Notebook on a 75-residue minibinder against a peroxiredoxin-family protein

The most distinctive residue of this site is an arginine, the one charged side chain on a helical stretch of the target that is otherwise mostly greasy. Around it lie isoleucine, leucine, valine, alanine and proline, with a phenylalanine, a tyrosine and an asparagine among them. A binder here has to cover a broad nonpolar surface and still find partners for the few polar groups.

The target is an alkyl hydroperoxide reductase subunit C / thiol specific antioxidant domain-containing protein from unclassified Deltaproteobacteria.

Target sequence: MASRLTIGNKARDFRLKTPWDAEMGFYDAVGNNPAVLIFLRYYGCPVCQMEMAKIKQDIELVGKKGGRVFVVLQSPPETIAALITRDDFPFTIICDPEGKVFQLYGVEAGGIFKYLHPAGLVAAIRAVNRGFRHGKFEGKETQLPAAFAMTGDKLIKYSRYGKNIGDMPPLSQMIIGI

Starting binder sequence: SNELRKMKKYLEKNERELKQMLRERLPPEAYKLAAPLVSDWANKLFYHFSKGEISAEKIEEYVKMAKEMIIEEFP

The two are predicted to dock like this:
């Protein structure tokens, strides 16, 4: 597990695996533009589905800064391609079933205290109350979320390692310093 | 042991209370999906307690927090 990234650290490069496009480098995909990199868990998780819907609703906030949004899931590319189309989400979905990008960014599976924290239970209840339904389990069930925002030179301006499975701030908070 | 039996009884009682709170606050179709989440959560708390991985005090804290958060989230 690589060390955690904090504000002022440089975001780390990696190979993008996506459902629909050839592999490319993350730095190449970002270019000299701002970026938001969000780690969720897996597509079948109702909390993750709710967070992806929130990102879709707010994505123009990042676009106004000239930036892009990337979402990392433990789901393999074929799972995503079977369930959604390229046009369902305006952001890049990165598939990391082997956990290499999670490990590179220090985004851990949580201990039992974070996994069993009541905020995660309430987040799951909120998601099912809003109509999101549990699908296939993929990867580590205890995987925690994280969020990063960076300027075009790859300097981290926002860093959050989730305190439970439902801990994801709104996109507007991530992009204040980009 | 006596500690295990007391904790099992405590979690069963609070599982029922949490479910009743949700039944009062959620539409029936949402409650149907939420109730198993509460059961699973309570079962995991007991499992880890039985393994010595979480204390009774922490479980009591988590149960209290869950009740407070449900009231705030689903008034």
């Amino acid at each position: 597990m690589a060390s955690r990234l904090t504000i002022g650290n440089k975001a780390r490069d990696f190979r993008l695996k996506t459902p629909w496009d050839a592999e490319m480098g993350f730095y190449d995909a970002v270019g000299n533009n701002p970026a938001v990199l969000i780690f969720l868990r897996y597509y079948g998780c109702p909390v993750c589905q709710m967070e992806m819907a929130k990102i879709k609703q707010d994505i123009e906030l990042v676009g106004k800064k000239g930036g892009r949004v990337f979402v990392v899931l433990q789901s393999p590319p074929e799972t995503i391609a079977a369930l959604i189309t390229r046009d369902d989400f305006p952001f890049t979905i990165i598939c990391d079933p082997e956990g290499k990008v999670f490990q590179l960014y220090g985004v851990e599976a949580g201990g039992i205290f974070k996994y069993l924290h009541p905020a995660g239970l309430v987040a799951a209840i909120r998601a099912v109350n809003r109509g999101f339904r549990h699908g296939k389990f993929e990867g580590k069930e205890t995987q925690l979320p994280a969020a990063f925002a960076m300027t075009g030179d790859k300097l981290i301006k926002y860093s959050r390692y989730g305190k439970n499975i439902g801990d994801m701030p709104p996109l507007s908070q991530m992009i204040i310093g980009i | 042991s006596n500690e295990l039996r007391k904790m099992k009884k405590y979690l069963e009682k609070n599982e029922r209370e949490l479910k009743q709170m949700l039944r009062e606050r959620l539409p029936p179709e949402a409650y149907k999906l939420a109730a198993p989440l509460v059961s699973d959560w309570a079962n995991k708390l007991f499992y880890h307690f039985s393994k010595g991985e979480i204390s009774a005090e922490k479980i009591e804290e988590y149960v209290k927090m869950a009740k407070e958060m449900i009231i705030e989230e689903f008034p």

The structures described here, and every gain, loss or tie between designs, are computed estimates, not measurements.

The distinctive arginine is the target's Arg126. In the starting model the binder's Glu73, on helix 3, forms a salt bridge with it. Helix 3 also places Tyr62, Met65 and Met69 along the target's Phe113 to Val122. Helix 2 supplies Leu33, Ala34, Leu37, Trp41, Lys44, Leu45 and His48, which run from the target's Arg133 and Val128 down to Leu116 and Ile112. Leu22, Leu26, Ile54 and Phe74 fill in around the edges.

Trial 1 is E73G, on helix 3 of the binder. If E73G is introduced into the binder, binding to the target is predicted to stay about the same, and the best design so far is unchanged. Glu73 packs against the target's Val122 and Arg126 and pairs its negative charge with the arginine's positive one. Gly73 has no side chain to do either and only grazes Arg126. The tie suggests that this salt bridge adds little to the predicted binding, perhaps because charged groups must give up water to pair.

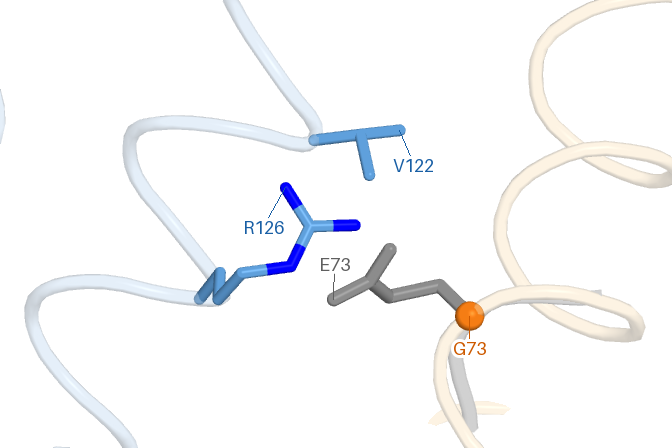
Close-up of E73G, with the old side chain in gray, the new one in orange and the target's Val122 and Arg126 in blue. Throughout, dashed lines are the polar contacts of just the one model drawn; only those that persist from model to model count as bonds in the text.

Trial 2 combines A30F and A34L, both on helix 2. The predicted outcome of A30F with A34L is a loss of binding to the target, so the best design so far stays as it was. Ala30 sits against the target's Asn129, while Phe30 hardly meets it. Leu34 keeps Ala34's contact with Ile125 and adds Val128. Elsewhere, the binder's Leu26 loses Asn129, and Phe74 loses both Arg126 and Asn129. Two larger side chains may crowd this part of the interface, but the changes came together and neither can be blamed alone.

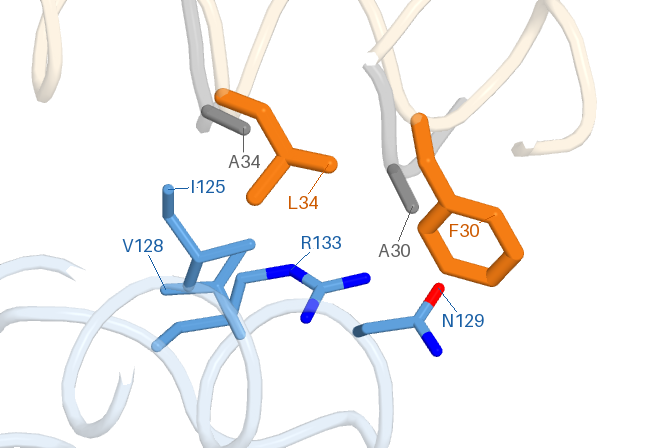
Close-up of A30F and A34L beside the target's Ile125, Val128, Asn129 and Arg133.

Trial 3 combines W41V on helix 2 with K58M on helix 3. Relative to the best design so far, W41V with K58M is predicted to make the binder a poorer binder of the target, and it is not carried forward. Trp41 hydrogen-bonds through its side chain to the backbone of the target's Leu116 and covers Pro118 and Leu121. Val41 keeps only Leu121. Met58 still rests on Phe113, as Lys58 does. Leu45 and His48 lose Leu116 and Ile54 loses Phe113, though Glu53 gains Ile112 and Tyr62 gains a hydrogen bond to the backbone of Leu116. Valine is small and cannot hydrogen-bond through its side chain, which may explain the loss, but the pair leaves K58M's share unknown.

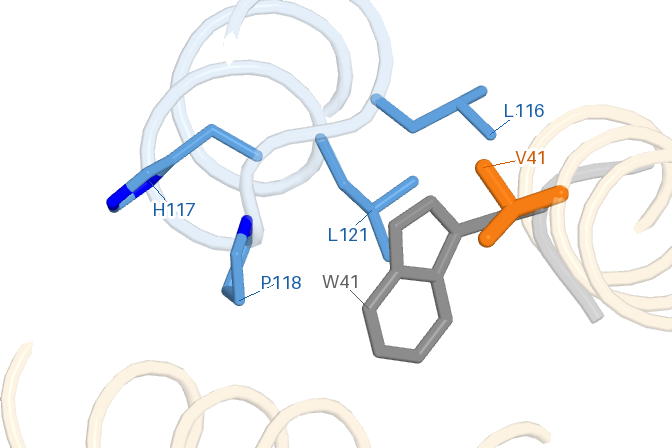
Close-up of W41V beside the target's Leu116, His117, Pro118 and Leu121.

Trial 4 is I71V, on helix 3. Seemingly, the I71V variant's predicted affinity for the target, compared with that of the best design so far, is the same, and the best design stands. Neither Ile71 nor Val71 makes a lasting contact with the target. The change trims one nonpolar side chain to a slightly smaller one away from the interface, so a tie is unsurprising.

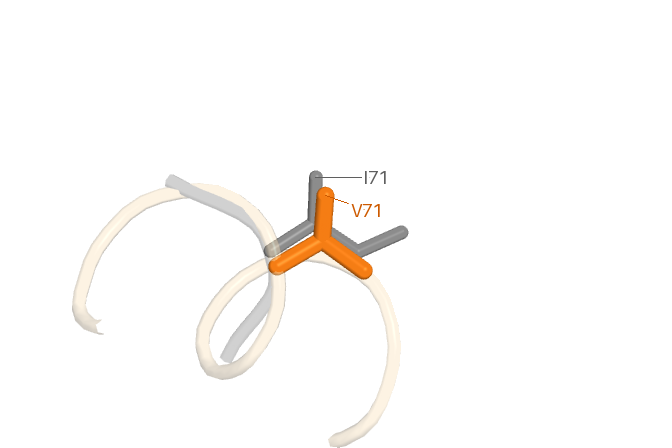
Close-up of I71V, with no target residue close enough to be drawn.

Trial 5 is I70F, also on helix 3. With I70F in place, predicted binding to the target is about the same as for the best design so far, which remains in use. Ile70 only brushes the target's Val122, whereas Phe70 reaches Leu121, Val122 and Ile125. Phe74 also gains Val122 but gives up Asn129, and Glu73 no longer packs on Arg126. The added nonpolar contact may be offset by what is lost nearby.

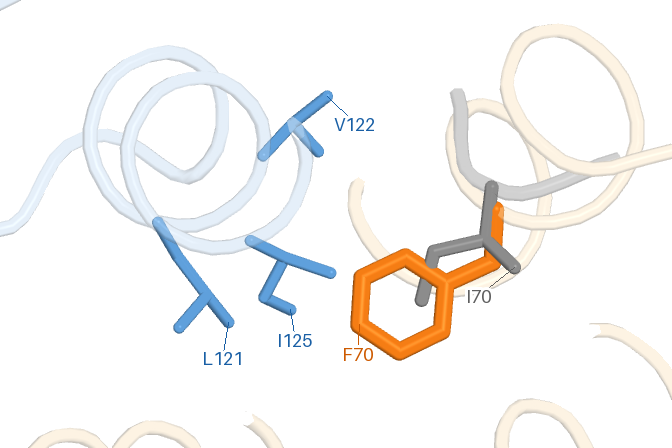
Close-up of I70F beside the target's Leu121, Val122 and Ile125.

Trial 6 combines L37W on helix 2 with E53V in the loop between helices 2 and 3. For the L37W and E53V variant, we'd expect binding to be on par with that of the best design so far, which is kept. Leu37 lies on the target's Ala124, Ile125 and Val128. Trp37 keeps Ala124 but exchanges the other two for Pro46 and His134. Residue 53 grazes Ile112 and Phe113 both before and after. Trp41 gains Leu116 while His48 loses it. The larger aromatic ring seems to find a different set of neighbors of similar predicted worth, though the two changes are not separated.

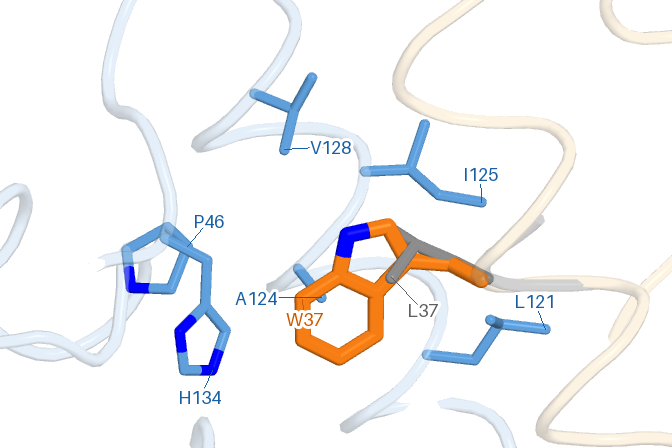
Close-up of L37W beside the target's Pro46, Leu121, Ala124, Ile125, Val128 and His134.

Trial 7 is K44L, on helix 2. If K44L is introduced into the binder, binding to the target is predicted to stay about the same, and the best design so far does not change. Lys44 hydrogen-bonds to the target's Tyr115 and packs on Tyr115 and Leu116. Leu44 cannot form the hydrogen bond and keeps only Leu116. A nonpolar side chain suits a leucine neighbor, which may make up for the lost polar contact.

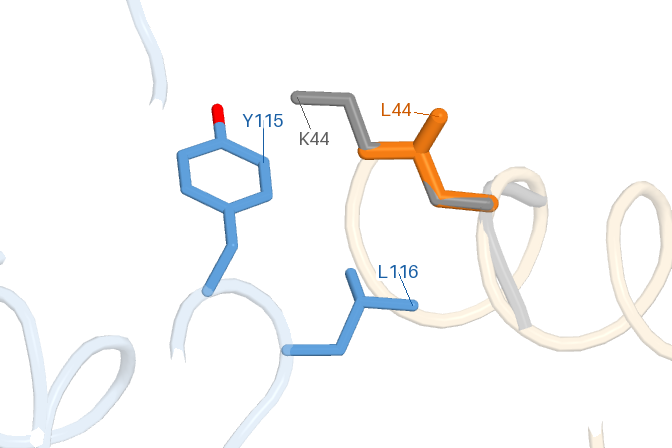
Close-up of K44L beside the target's Tyr115 and Leu116.

Trial 8 is F74L, near the binder's C-terminus. The predicted outcome of F74L is no real change in binding to the target, so the best design so far stays in place. Phe74 covers the target's Ile125, Arg126 and Asn129. Leu74 holds on to the first two and loses Asn129, while Glu73 stops packing on Arg126. Both side chains are nonpolar, and the smaller one apparently covers enough of the surface here.

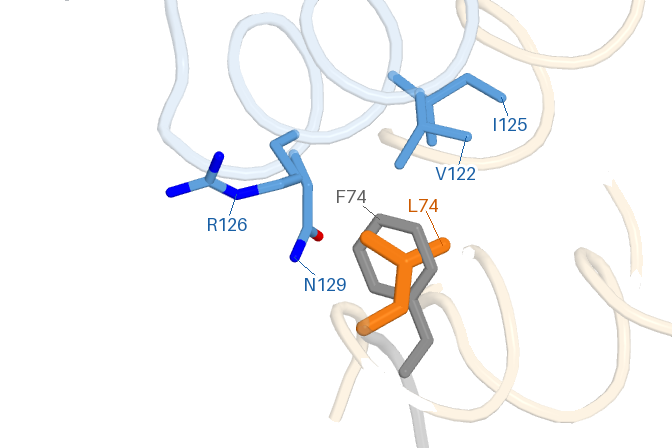
Close-up of F74L beside the target's Val122, Ile125, Arg126 and Asn129.

Trial 9 combines K44Y and L45I, neighbors on helix 2. Relative to the best design so far, K44Y with L45I is predicted to make the binder an equivalent binder of the target, and the pair is not adopted. Tyr44 loses Lys44's hydrogen bond to the target's Tyr115 but still packs on Tyr115 and Leu116. Ile45 keeps Leu45's contact with Leu116. Packing is preserved at both positions, which fits the tie.

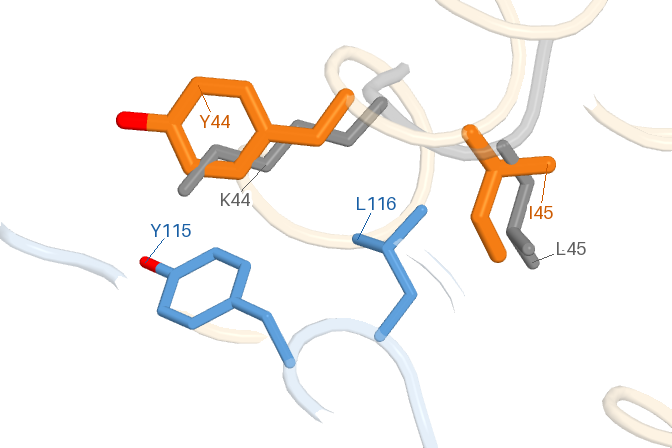
Close-up of K44Y and L45I beside the target's Tyr115 and Leu116.

Trial 10 combines W41H and K44M on helix 2. Seemingly, the W41H and K44M variant's predicted affinity for the target, compared with that of the best design so far, is lower, and the best design is retained. His41 touches the target's Tyr115 and Leu121 but loses Trp41's hydrogen bond to the Leu116 backbone and its packing on Pro118. Met44 settles on nothing in the target. Leu45 and His48 lose Leu116, and Ile54 trades Phe113 for Leu116. Met65 gains His117 and Ala66 gains Pro118. Histidine is smaller and more polar than tryptophan, a plausible handicap on this greasy patch, but K44M may contribute too.

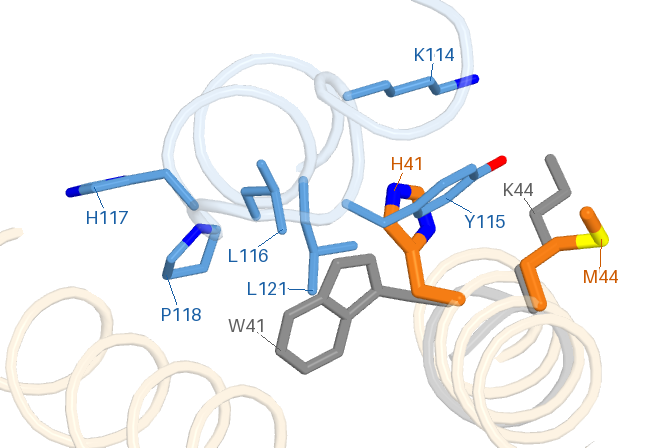
Close-up of W41H and K44M beside the target's Lys114, Tyr115, Leu116, His117, Pro118 and Leu121.

Trial 11 combines K8R and L18M, both on helix 1. With K8R and L18M in place, predicted binding to the target is stronger than for the best design so far, and this pair becomes the new best. None of the four side chains, old or new, has a steady contact with the target. Both changes are conservative, one positive charge for another and one nonpolar side chain for another. The contacts do not explain the gain, nor show which change matters.

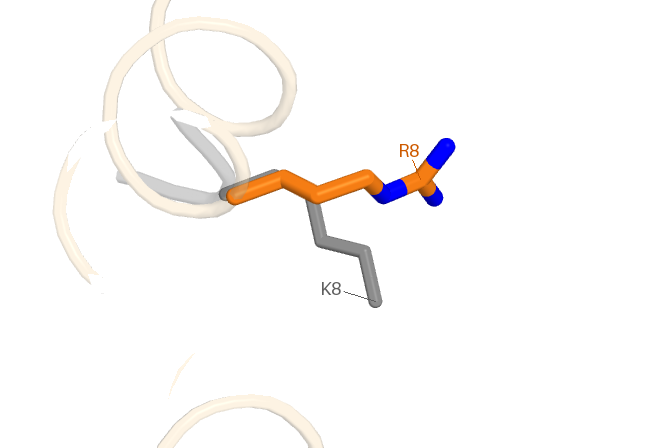
Close-up of K8R, with no target residue close enough to be drawn.

Trial 12 is Y62F, on helix 3, now in the background that carries Arg8 and Met18. For the Y62F variant, we'd expect binding to be weaker than that of the best design so far, which is kept. Tyr62 hydrogen-bonds through its side chain to the backbone of the target's Phe113 and packs on Leu116, His117 and Pro118. Phe62 keeps all three packing contacts and loses only the hydrogen bond. Because this is a single change, the missing hydroxyl is the likely reason.

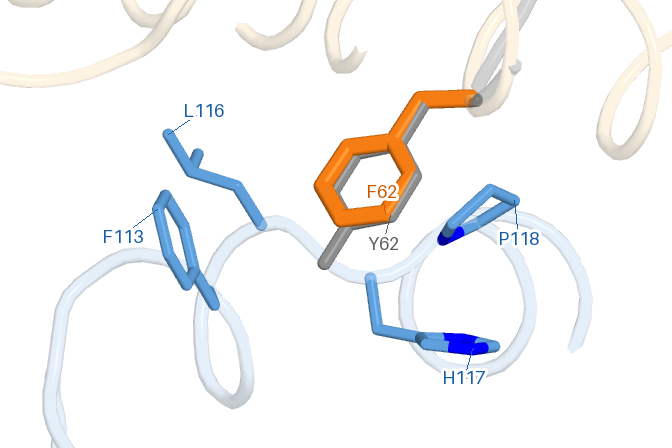
Close-up of Y62F beside the target's Phe113, Leu116, His117 and Pro118.

Trial 13 combines I70F and E73D on helix 3. If I70F and E73D are introduced into the binder together, binding to the target is predicted to weaken, and the best design so far stands. Phe70 again reaches the target's Leu121, Val122 and Ile125. Asp73 keeps the salt bridge with Arg126 and the contact with Val122 but no longer packs on the arginine. Phe74 gains Val122 and loses Asn129. I70F alone, and the removal of Glu73's side chain alone, each came out level in the earlier background, so the contacts give no clear reason for this loss.

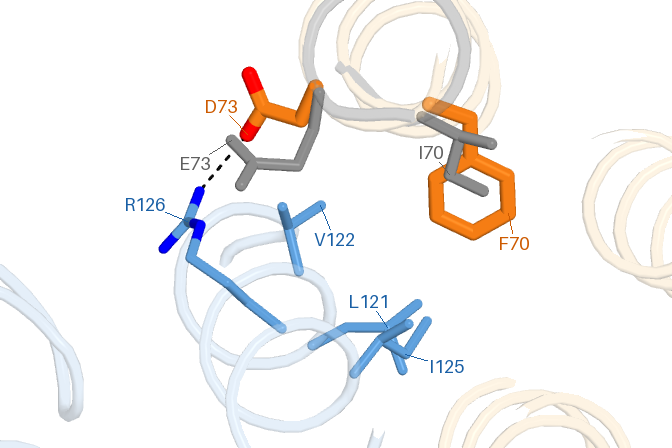
Close-up of I70F and E73D beside the target's Leu121, Val122, Ile125 and Arg126.

Trial 14 is M65E, on helix 3. The predicted outcome of M65E is no real change in binding to the target, and the best design so far is not replaced. Met65 rests on the target's Pro118, and so does Glu65. The new side chain brings a negative charge, yet the contact survives, which suggests that this spot is open enough for a charged group to stay in water.

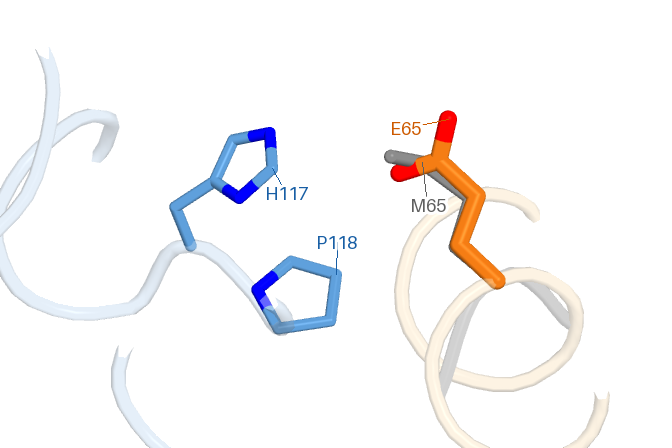
Close-up of M65E beside the target's His117 and Pro118.

Trial 15 is M69D, one turn further along helix 3. Relative to the best design so far, M69D is predicted to make the binder a poorer binder of the target, so Met69 stays. Met69 covers the target's Pro118, Ala119 and Val122. Asp69 reaches only Val122. A short, charged side chain is a poor match for three nonpolar neighbors, and that probably accounts for the loss.

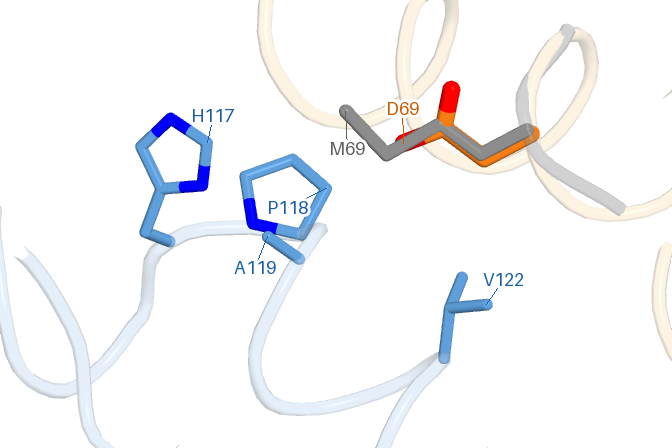
Close-up of M69D beside the target's His117, Pro118, Ala119 and Val122.

Trial 16 is L33A, on helix 2. Seemingly, the L33A variant's predicted affinity for the target, compared with that of the best design so far, is higher, and Ala33 is carried forward. Leu33 packs on the target's Val128 and Arg133, and the smaller Ala33 still touches both. Trp41 also gains a contact with Leu116. The smaller side chain may simply fit better beside the arginine, though the contacts only hint at this.

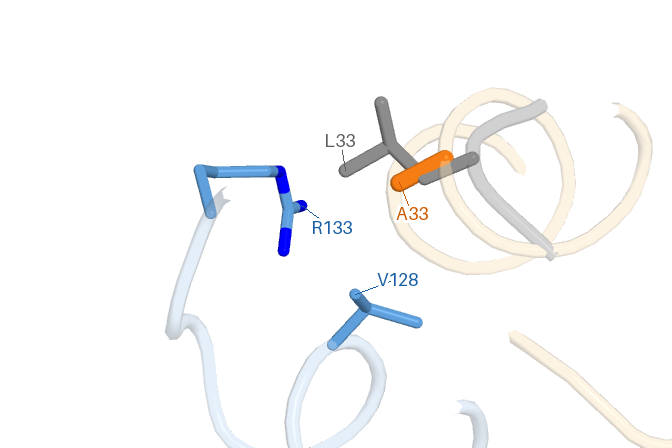
Close-up of L33A beside the target's Val128 and Arg133.

Trial 17 is I54M, in the loop before helix 3, added to the design with Arg8, Met18 and Ala33. With I54M in place, predicted binding to the target is stronger than for the best design so far, and the change is kept. Ile54 and Met54 both pack on the target's Phe113, so the list of contacts is the same. Methionine is longer and more flexible, and may lie more comfortably against the aromatic ring.

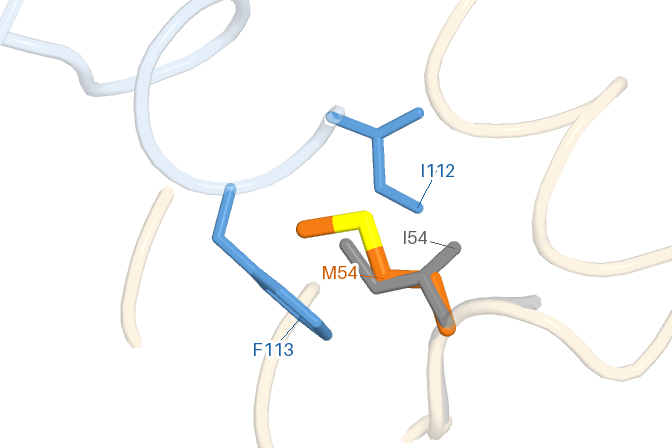
Close-up of I54M beside the target's Ile112 and Phe113.

The overall best is therefore the design with K8R, L18M, L33A and I54M, and its predicted binding is far better than that of the starting design. Its interface is modelled with confidence. Trp41 now packs on the target's Leu116 as well as Pro118 and Leu121, and the backbone of the binder's Glu29 hydrogen-bonds to Arg133.

Final binder sequence: SNELRKMRKYLEKNEREMKQMLRERLPPEAYKAAAPLVSDWANKLFYHFSKGEMSAEKIEEYVKMAKEMIIEEFP

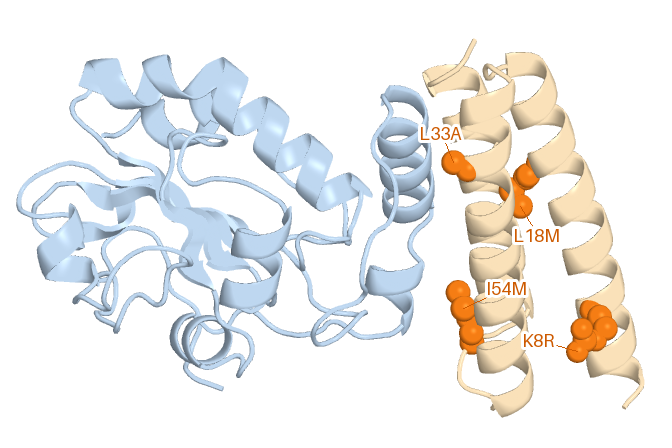
The whole final complex, with the target in pale blue, the binder in pale orange and the side chains that differ from the start as orange spheres.

What this target wants, as far as the predictions favor anything, is a mostly nonpolar binder face with a few well-placed polar groups. The clearest lesson is at position 62, where a tyrosine is favored over a phenylalanine: it needs both the ring, against Leu116, His117 and Pro118, and the hydroxyl, for the backbone of Phe113. Position 69 calls for a nonpolar side chain such as methionine over Pro118, Ala119 and Val122, and aspartate there is best avoided. Position 41 appears to want tryptophan, which combines broad packing with a hydrogen bond to the Leu116 backbone; valine and histidine both accompany losses, but each came with a second change.

Near Val128 and Arg133, position 33 favors a small alanine over leucine. Against Phe113, position 54 favors methionine over isoleucine. Enlarging positions 30 and 34 together is unpromising, with the culprit unresolved.

Other positions are more forgiving. Position 44 accepts lysine or leucine, and tyrosine when paired with isoleucine at 45. Position 65 accepts methionine or glutamate, and position 74 phenylalanine or leucine. The salt bridge to Arg126 looks dispensable, since glycine at 73 costs nothing in the prediction, yet aspartate there together with phenylalanine at 70 is disfavored. Finally, the gain from the paired changes at 8 and 18 is a reminder that residues away from the target can matter to a prediction without the contacts showing why.